# Designing a minibinder for the BACK domain of KBTBD2

How do you cover an oily patch that has charges around its edge? That is the problem posed by this mostly helical site on the BACK domain of Kelch repeat and BTB domain-containing protein 2 (KBTBD2) from Pongo abelii. Nonpolar side chains gain from leaving water, while charged ones need water or a polar partner, and a binder has to accommodate both. All structures and binding changes described here are computed predictions, not observations.

Target sequence: CVRLLSFADLFSCEELKQSAKRMVEHKFTAVYHQDAFMQLSHDLLIDILSSDNLNVEKEETVREAAMLWLEYNTESRSQYLSSVLSQIRIDALSEVT

Starting minibinder, 82 residues: MSLREIKRRAKATVVRVFKRIIARIEAAGDDAAALERRMDDLVDIFHGKMSRMQRLVAEGNGGSEREAEALLREARRIERNN

Structure prediction before any mutation:
Amino acid sequence: CVRLLSFADLFSCEELKQSAKRMVEHKFTAVYHQDAFMQLSHDLLIDILSSDNLNVEKEETVREAAMLWLEYNTESRSQYLSSVLSQIRIDALSEVT
Amino acid sequence: MSLREIKRRAKATVVRVFKRIIARIEAAGDDAAALERRMDDLVDIFHGKMSRMQRLVAEGNGGSEREAEALLREARRIERNN
Repeated sequence: CVRLLSFADLFSCEELKQSAKRMVEHKFTAVYHQDAFMQLSHDLLIDILSSDNLNVEKEETVREAAMLWLEYNTESRSQYLSSVLSQIRIDALSEVT
Repeated sequence: MSLREIKRRAKATVVRVFKRIIARIEAAGDDAAALERRMDDLVDIFHGKMSRMQRLVAEGNGGSEREAEALLREARRIERNN
């Protein structure tokens, strides 16, 4: 489903993009280690990580997914560190409390 | 039929193919792995054809129209067979 999400976004298929996004949200813990997840664009990654509908048992999983994505290509992705981490901290604080 | 209209119809058909396989995945429950592999295979097929069409459009000739028609035919064929 992650490959379909990137495809739908690339070709501007919004209805399909939302369907693929829901699949990724539902099975997030099964997919965030996939190579296709590591190839998500920055904007898609933020869209997924900011979702209120992620099916995770703990926020640690969301933080791990973000770090894996950043580490996949640190040379090109270090510029995104602040935006990605600030999104995760906000979500983690609201769920922990 | 214009190139823009052929592209629009091809894109709509591709979307219907994926919506159907998504519905089958959701209905299959625990047995969805083969359907998800097929979905990924279809992504590869349509990505390649749509990218080729975009290259031909950038060249500005009739090859782009023929490629758009081929994409539409292939998407309809896949829709009927799945």

The target presents L4, F7, L10, F11, L16 and M23, bordered by the charged R3, E15 and K27, with C1, S12 and C13 in loops. The binder meets them with its first two helices. Each candidate is made from the best design so far, the incumbent, and compared with it. Mutations always refer to the binder.

## M39H + V43F + D44E

Relative to the starting design, is M39H + V43F + D44E predicted to be a tighter or a looser binder?

Result: Far looser.

In the incumbent's second helix, M39 touches target C1 and L4, V43 sits against target R3, L4 and F7, and D44 forms a salt bridge with that arginine. The candidate cannot be placed reliably, so its contacts are unknown. Phenylalanine may crowd the space valine fills, but the other mutations could also be responsible.

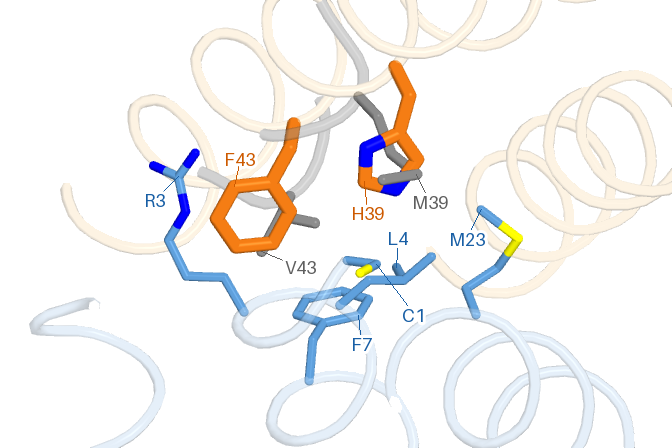
V43F and M39H near target C1, R3, L4 and F7, with old side chains gray, new ones orange and target residues blue. Dashes in these pictures mark polar contacts in a single prediction; the text counts only contacts that most of the models share.

## K11T + D44M + M50V

Does K11T + D44M + M50V reduce predicted affinity for the target?

Result: Yes, it decreases.

K11, in the first helix, hydrogen-bonds to the backbone of target F11 and S12 and touches target C13. Threonine only rests against target F11. M44 gives up the salt bridge and merely grazes target R3, while V50 keeps methionine's contacts with target F7 and F11 and adds L10.

Elsewhere, binder V14 gains target F11, H47 loses it, and Q54 hydrogen-bonds to the backbone of target L10. These gains apparently cannot offset the losses.

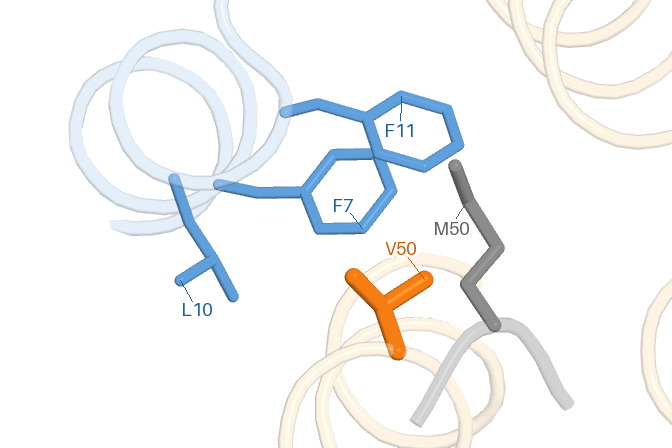
M50V beside target F7, L10 and F11.

## K11H + E36F + D40S

Is K11H + E36F + D40S predicted to strengthen or weaken binding?

Result: Predicted to weaken it.

H11 keeps the hydrogen bond to target F11 and the contact with C13, but loses the bond to S12. In the second helix, F36 trades a salt bridge with target K27 for packing against M23 and K27. S40 hydrogen-bonds to target R3, which aspartate only touched. Binder M50 also loses target F7, leaving several possible causes.

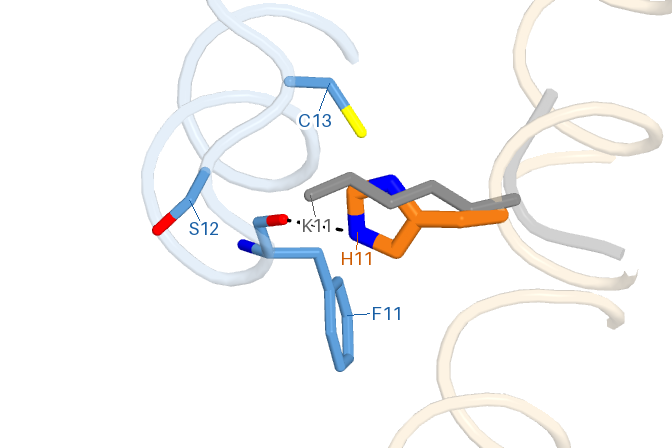
K11H beside target F11, S12 and C13.

## K11M + V15F + E36D

Would K11M + V15F + E36D be expected to hold the target more firmly than the incumbent does?

Result: No, less firmly.

Methionine resembles lysine in length but lacks its amino group, and M11 replaces the backbone hydrogen bonds and target C13 contact with packing on target F11. F15 keeps valine's contact with target C13 and adds L16. D36 preserves the salt bridge to target K27. The lost hydrogen bonds are a plausible cause, though not an isolated one.

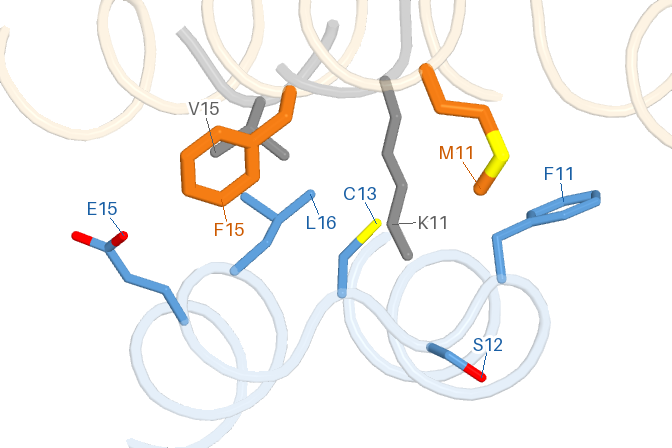
K11M and V15F near target F11, S12, C13 and L16.

## K19L

Against the incumbent, is K19L modelled as a tighter or a looser binder?

Result: Tighter, so it becomes the incumbent.

K19, in the first helix, lies against target E15 and forms a salt bridge with it. Leucine gives up the bridge, keeps the packing and also reaches target L16. An exposed salt bridge often contributes little because water competes for both charges, so covering the nearby leucine is probably the better bargain.

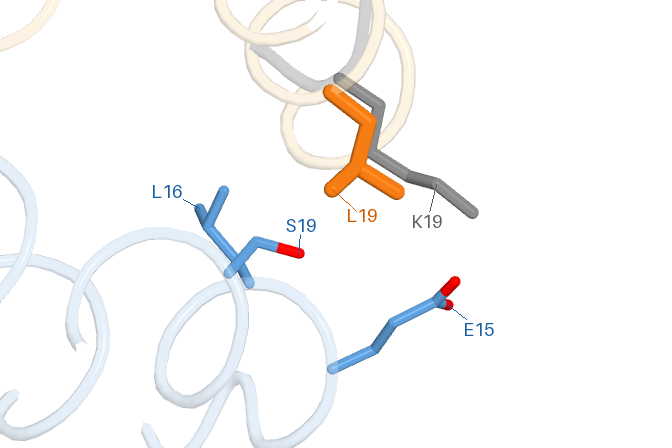
K19L beside target E15, L16 and S19.

## G48V

Does G48V lower the computed affinity?

Result: No, it seems steady, and the incumbent stays.

Position 48 is in the second helix, where neither glycine nor valine makes a lasting target contact. The added nonpolar surface has nothing on the target to cover.

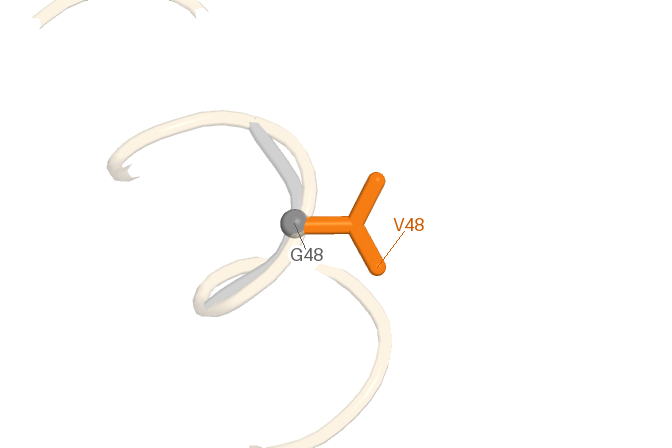
G48V, with no target residue close enough to be drawn.

## K11E + E26V + H47N

Should we expect K11E + E26V + H47N to strengthen or weaken binding?

Result: The prediction is weaker binding.

Glutamate cannot donate hydrogen bonds to backbone carbonyls as lysine can, and E11 loses steady contact with the target. In the second helix, H47 spans target F7, L10 and F11, whereas the smaller asparagine reaches only F7. Position 26, in the first helix, has no stable contact either way, so suspicion falls on the other two.

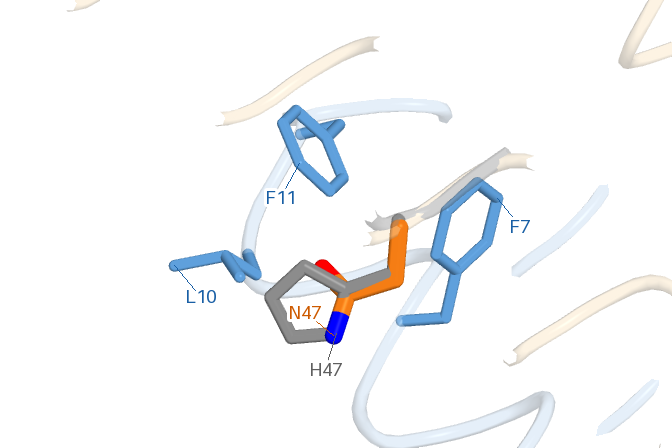
H47N beside target F7, L10 and F11.

## N61G

Does N61G leave the target bound more firmly in the model?

Result: No, about as firmly, and it is not kept.

Position 61 lies in a binder loop and has no consistent target contact before or after. Loops often accommodate glycine's flexibility, which fits this outcome.

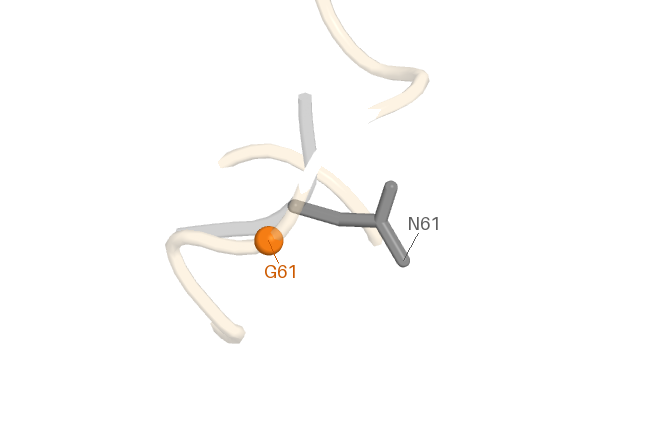
N61G, with no target residue near enough to show.

## E26Q + V43K + Q54S

Is E26Q + V43K + Q54S predicted to bind more tightly or more loosely than the incumbent?

Result: Far more loosely.

V43 rests on target L4 and F7 in the incumbent. Lysine keeps F7 but leaves L4 for R3, bringing a positive charge beside both an arginine and a nonpolar surface, which is likely costly. S54 only brushes target F11, which glutamine packed against, and Q26 just reaches target M23. Binder H47 also loses target L10, and M50 loses target F7.

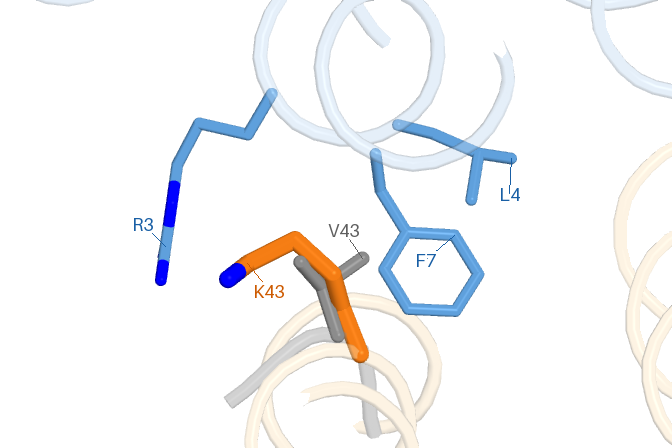
V43K beside target R3, L4 and F7.

## A10Q + E65R + E69R

Does A10Q + E65R + E69R reduce modelled affinity?

Result: No, it increases, and this candidate becomes the incumbent.

Position 10 is in the first helix, and 65 and 69 are in the third. None touches the target steadily before or after, so contacts do not explain the gain. The binder becomes more positive, which might affect its fold or long-range attraction, but no single mutation can be credited.

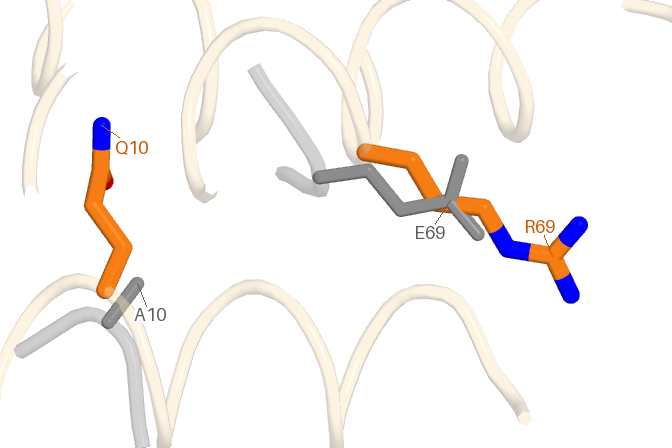
A10Q and E69R, with no target residue close enough to appear.

## L19M + H47V + L56A

Is L19M + H47V + L56A computed to strengthen or weaken binding?

Result: To weaken it greatly.

M19 keeps leucine's contacts with target E15 and L16 and adds S19. H47 touches target F7 and F11 in this incumbent, but valine retains only F7, and binder Q54 loses target F11 too. Uncovering that ring may be the problem. L56A makes no steady target contact, though trimming it could loosen the binder's own packing around the second helix.

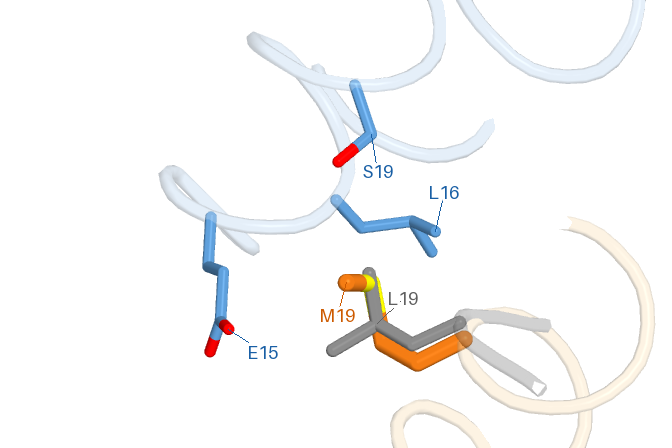
L19M beside target E15, L16 and S19.

## V17T

Would you expect V17T to grip the target more firmly than the incumbent?

Result: The predicted grip is about the same, so the incumbent remains.

Threonine has much the same shape as valine, with a hydroxyl replacing a methyl. Neither engages the target steadily from this first-helix position, and the extra polarity appears tolerated.

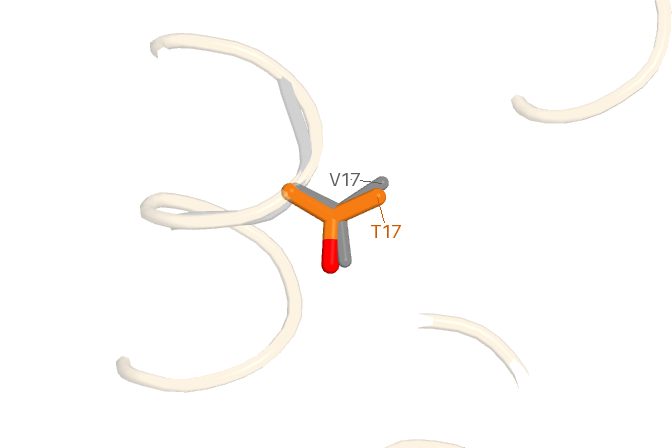
V17T, with no target residue within drawing range.

## S51T

Compared with the incumbent, is S51T a tighter or a looser binder in the model?

Result: Neither; predicted affinity roughly matches, and the mutation is dropped.

S51, in the second helix, only skims target F11, and threonine does the same. An extra methyl seems too little to turn this into useful packing.

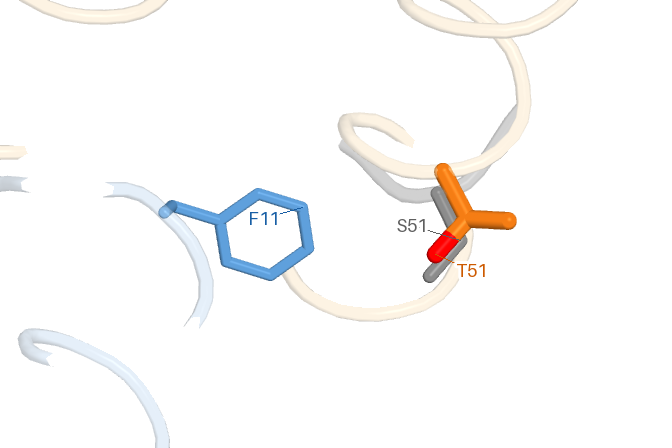
S51T near target F11.

## L19H

Does L19H cost the binder predicted affinity?

Result: No, it seems steady, and leucine stays.

Histidine preserves the contacts with target E15 and L16 and adds a hydrogen bond to target S19. That bond may simply repay the cost of taking a polar ring out of water. Both leucine and histidine reach target L16, which the original lysine did not.

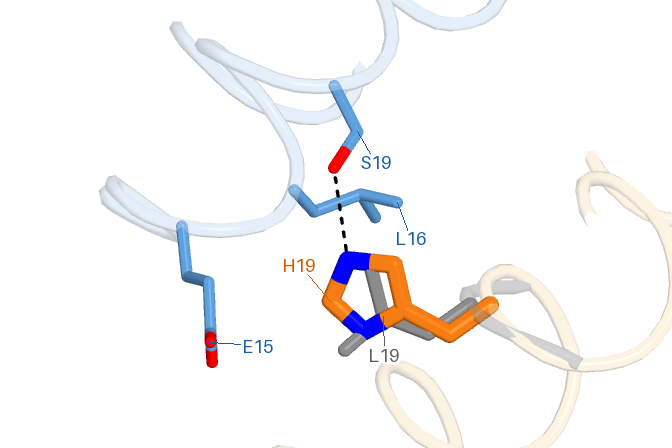
L19H beside target E15, L16 and S19.

## F18T + V43N + H47W

Is F18T + V43N + H47W predicted to strengthen or weaken binding?

Result: Predicted to weaken it sharply.

F18, in the first helix, covers target L4, F7 and L16. V43 meets target R3, L4 and F7, and H47 meets target F7 and F11. The mutations shrink the first, make the second polar and enlarge the third. No dependable binding arrangement emerges, perhaps because all three disturb the fit around target F7.

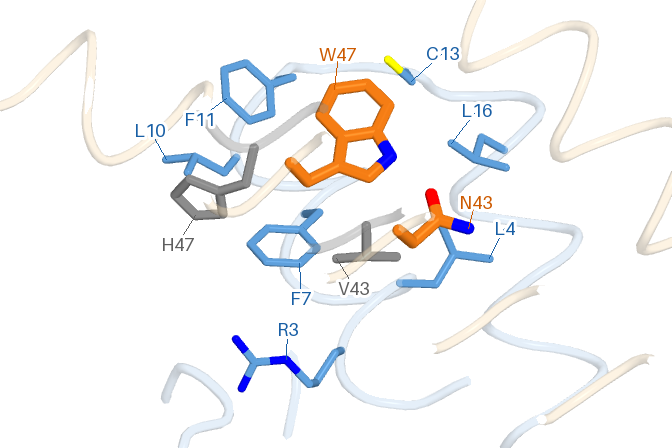
H47W and V43N near target R3, L4, F7 and F11.

## A12R + L19M + E36Y

Is A12R + L19M + E36Y expected to bind more firmly than the incumbent?

Result: No, about as firmly, and none of these mutations is kept.

Position 12, in the first helix, has no lasting target contact either way. M19 again adds target S19 to E15 and L16. Y36 exchanges the salt bridge with target K27 for packing against M23 and K27.

Unless opposing effects cancel, that bridge is replaceable. The result also suggests that the large loss with L19M + H47V + L56A came mainly from the other two mutations.

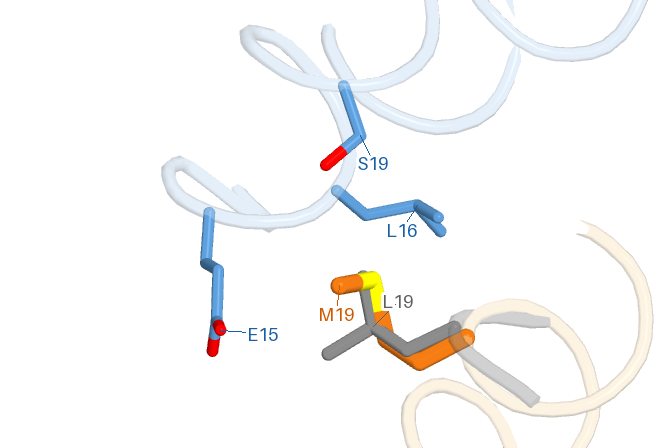
L19M next to target E15, L16 and S19.

## F18D

Relative to the incumbent, is F18D predicted to be a tighter or a looser binder?

Result: Far looser.

Aspartate replaces the ring covering target L4, F7 and L16, and the candidate has no trustworthy placement on the target. This mutation stands alone, so the loss belongs to position 18. In the incumbent's arrangement, it would presumably leave a cavity and bury a charge among nonpolar groups.

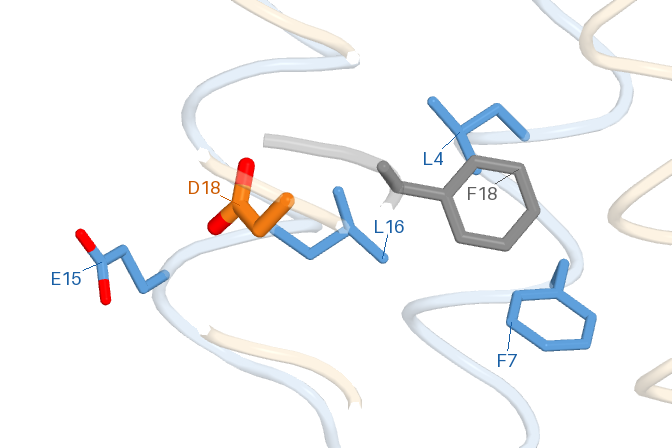
F18D laid onto the earlier design's pose, near target L4, F7, E15 and L16.

## What this target wants from a binder

The best design carries A10Q + K19L + E65R + E69R. Its interface is modelled with confidence, and it is predicted to bind far better than the starting design.

Final sequence: MSLREIKRRQKATVVRVFLRIIARIEAAGDDAAALERRMDDLVDIFHGKMSRMQRLVAEGNGGSRREARALLREARRIERNN

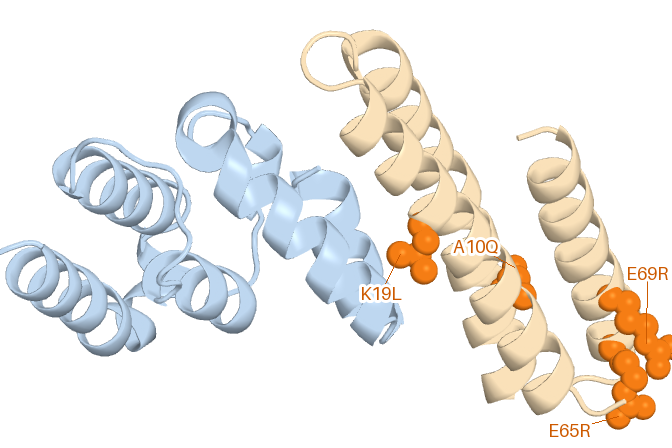
The final complex, with the target pale blue, the binder pale orange and side chains that differ from the start as orange spheres.

The predictions favor close, largely nonpolar cover over target L4, F7, F11 and L16. Keep a large hydrophobic residue at binder position 18, where the evidence for phenylalanine over aspartate is direct. They also favor compact V43 and the H47 ring, though these changed only alongside other mutations. Binder V14, V15, I22, I25, M39, F46, M50 and Q54 complete the packing, but none was tested alone.

At the edge, binder position 19 does best with a side chain that reaches target L16: leucine is preferred to lysine, and histidine does about as well as leucine. Binder K11, which hydrogen-bonds to the target's loop backbone, and D44, which pairs with target R3, are worth retaining, since every candidate replacing either fared worse, always with other mutations present. The salt bridge from binder E36 looks more negotiable.

Away from the interface, the predictions favor Q10, R65 and R69 as a set, while the single mutations tried there change little. Above all, they argue against placing charge in the nonpolar center or shrinking the side chains that cover it.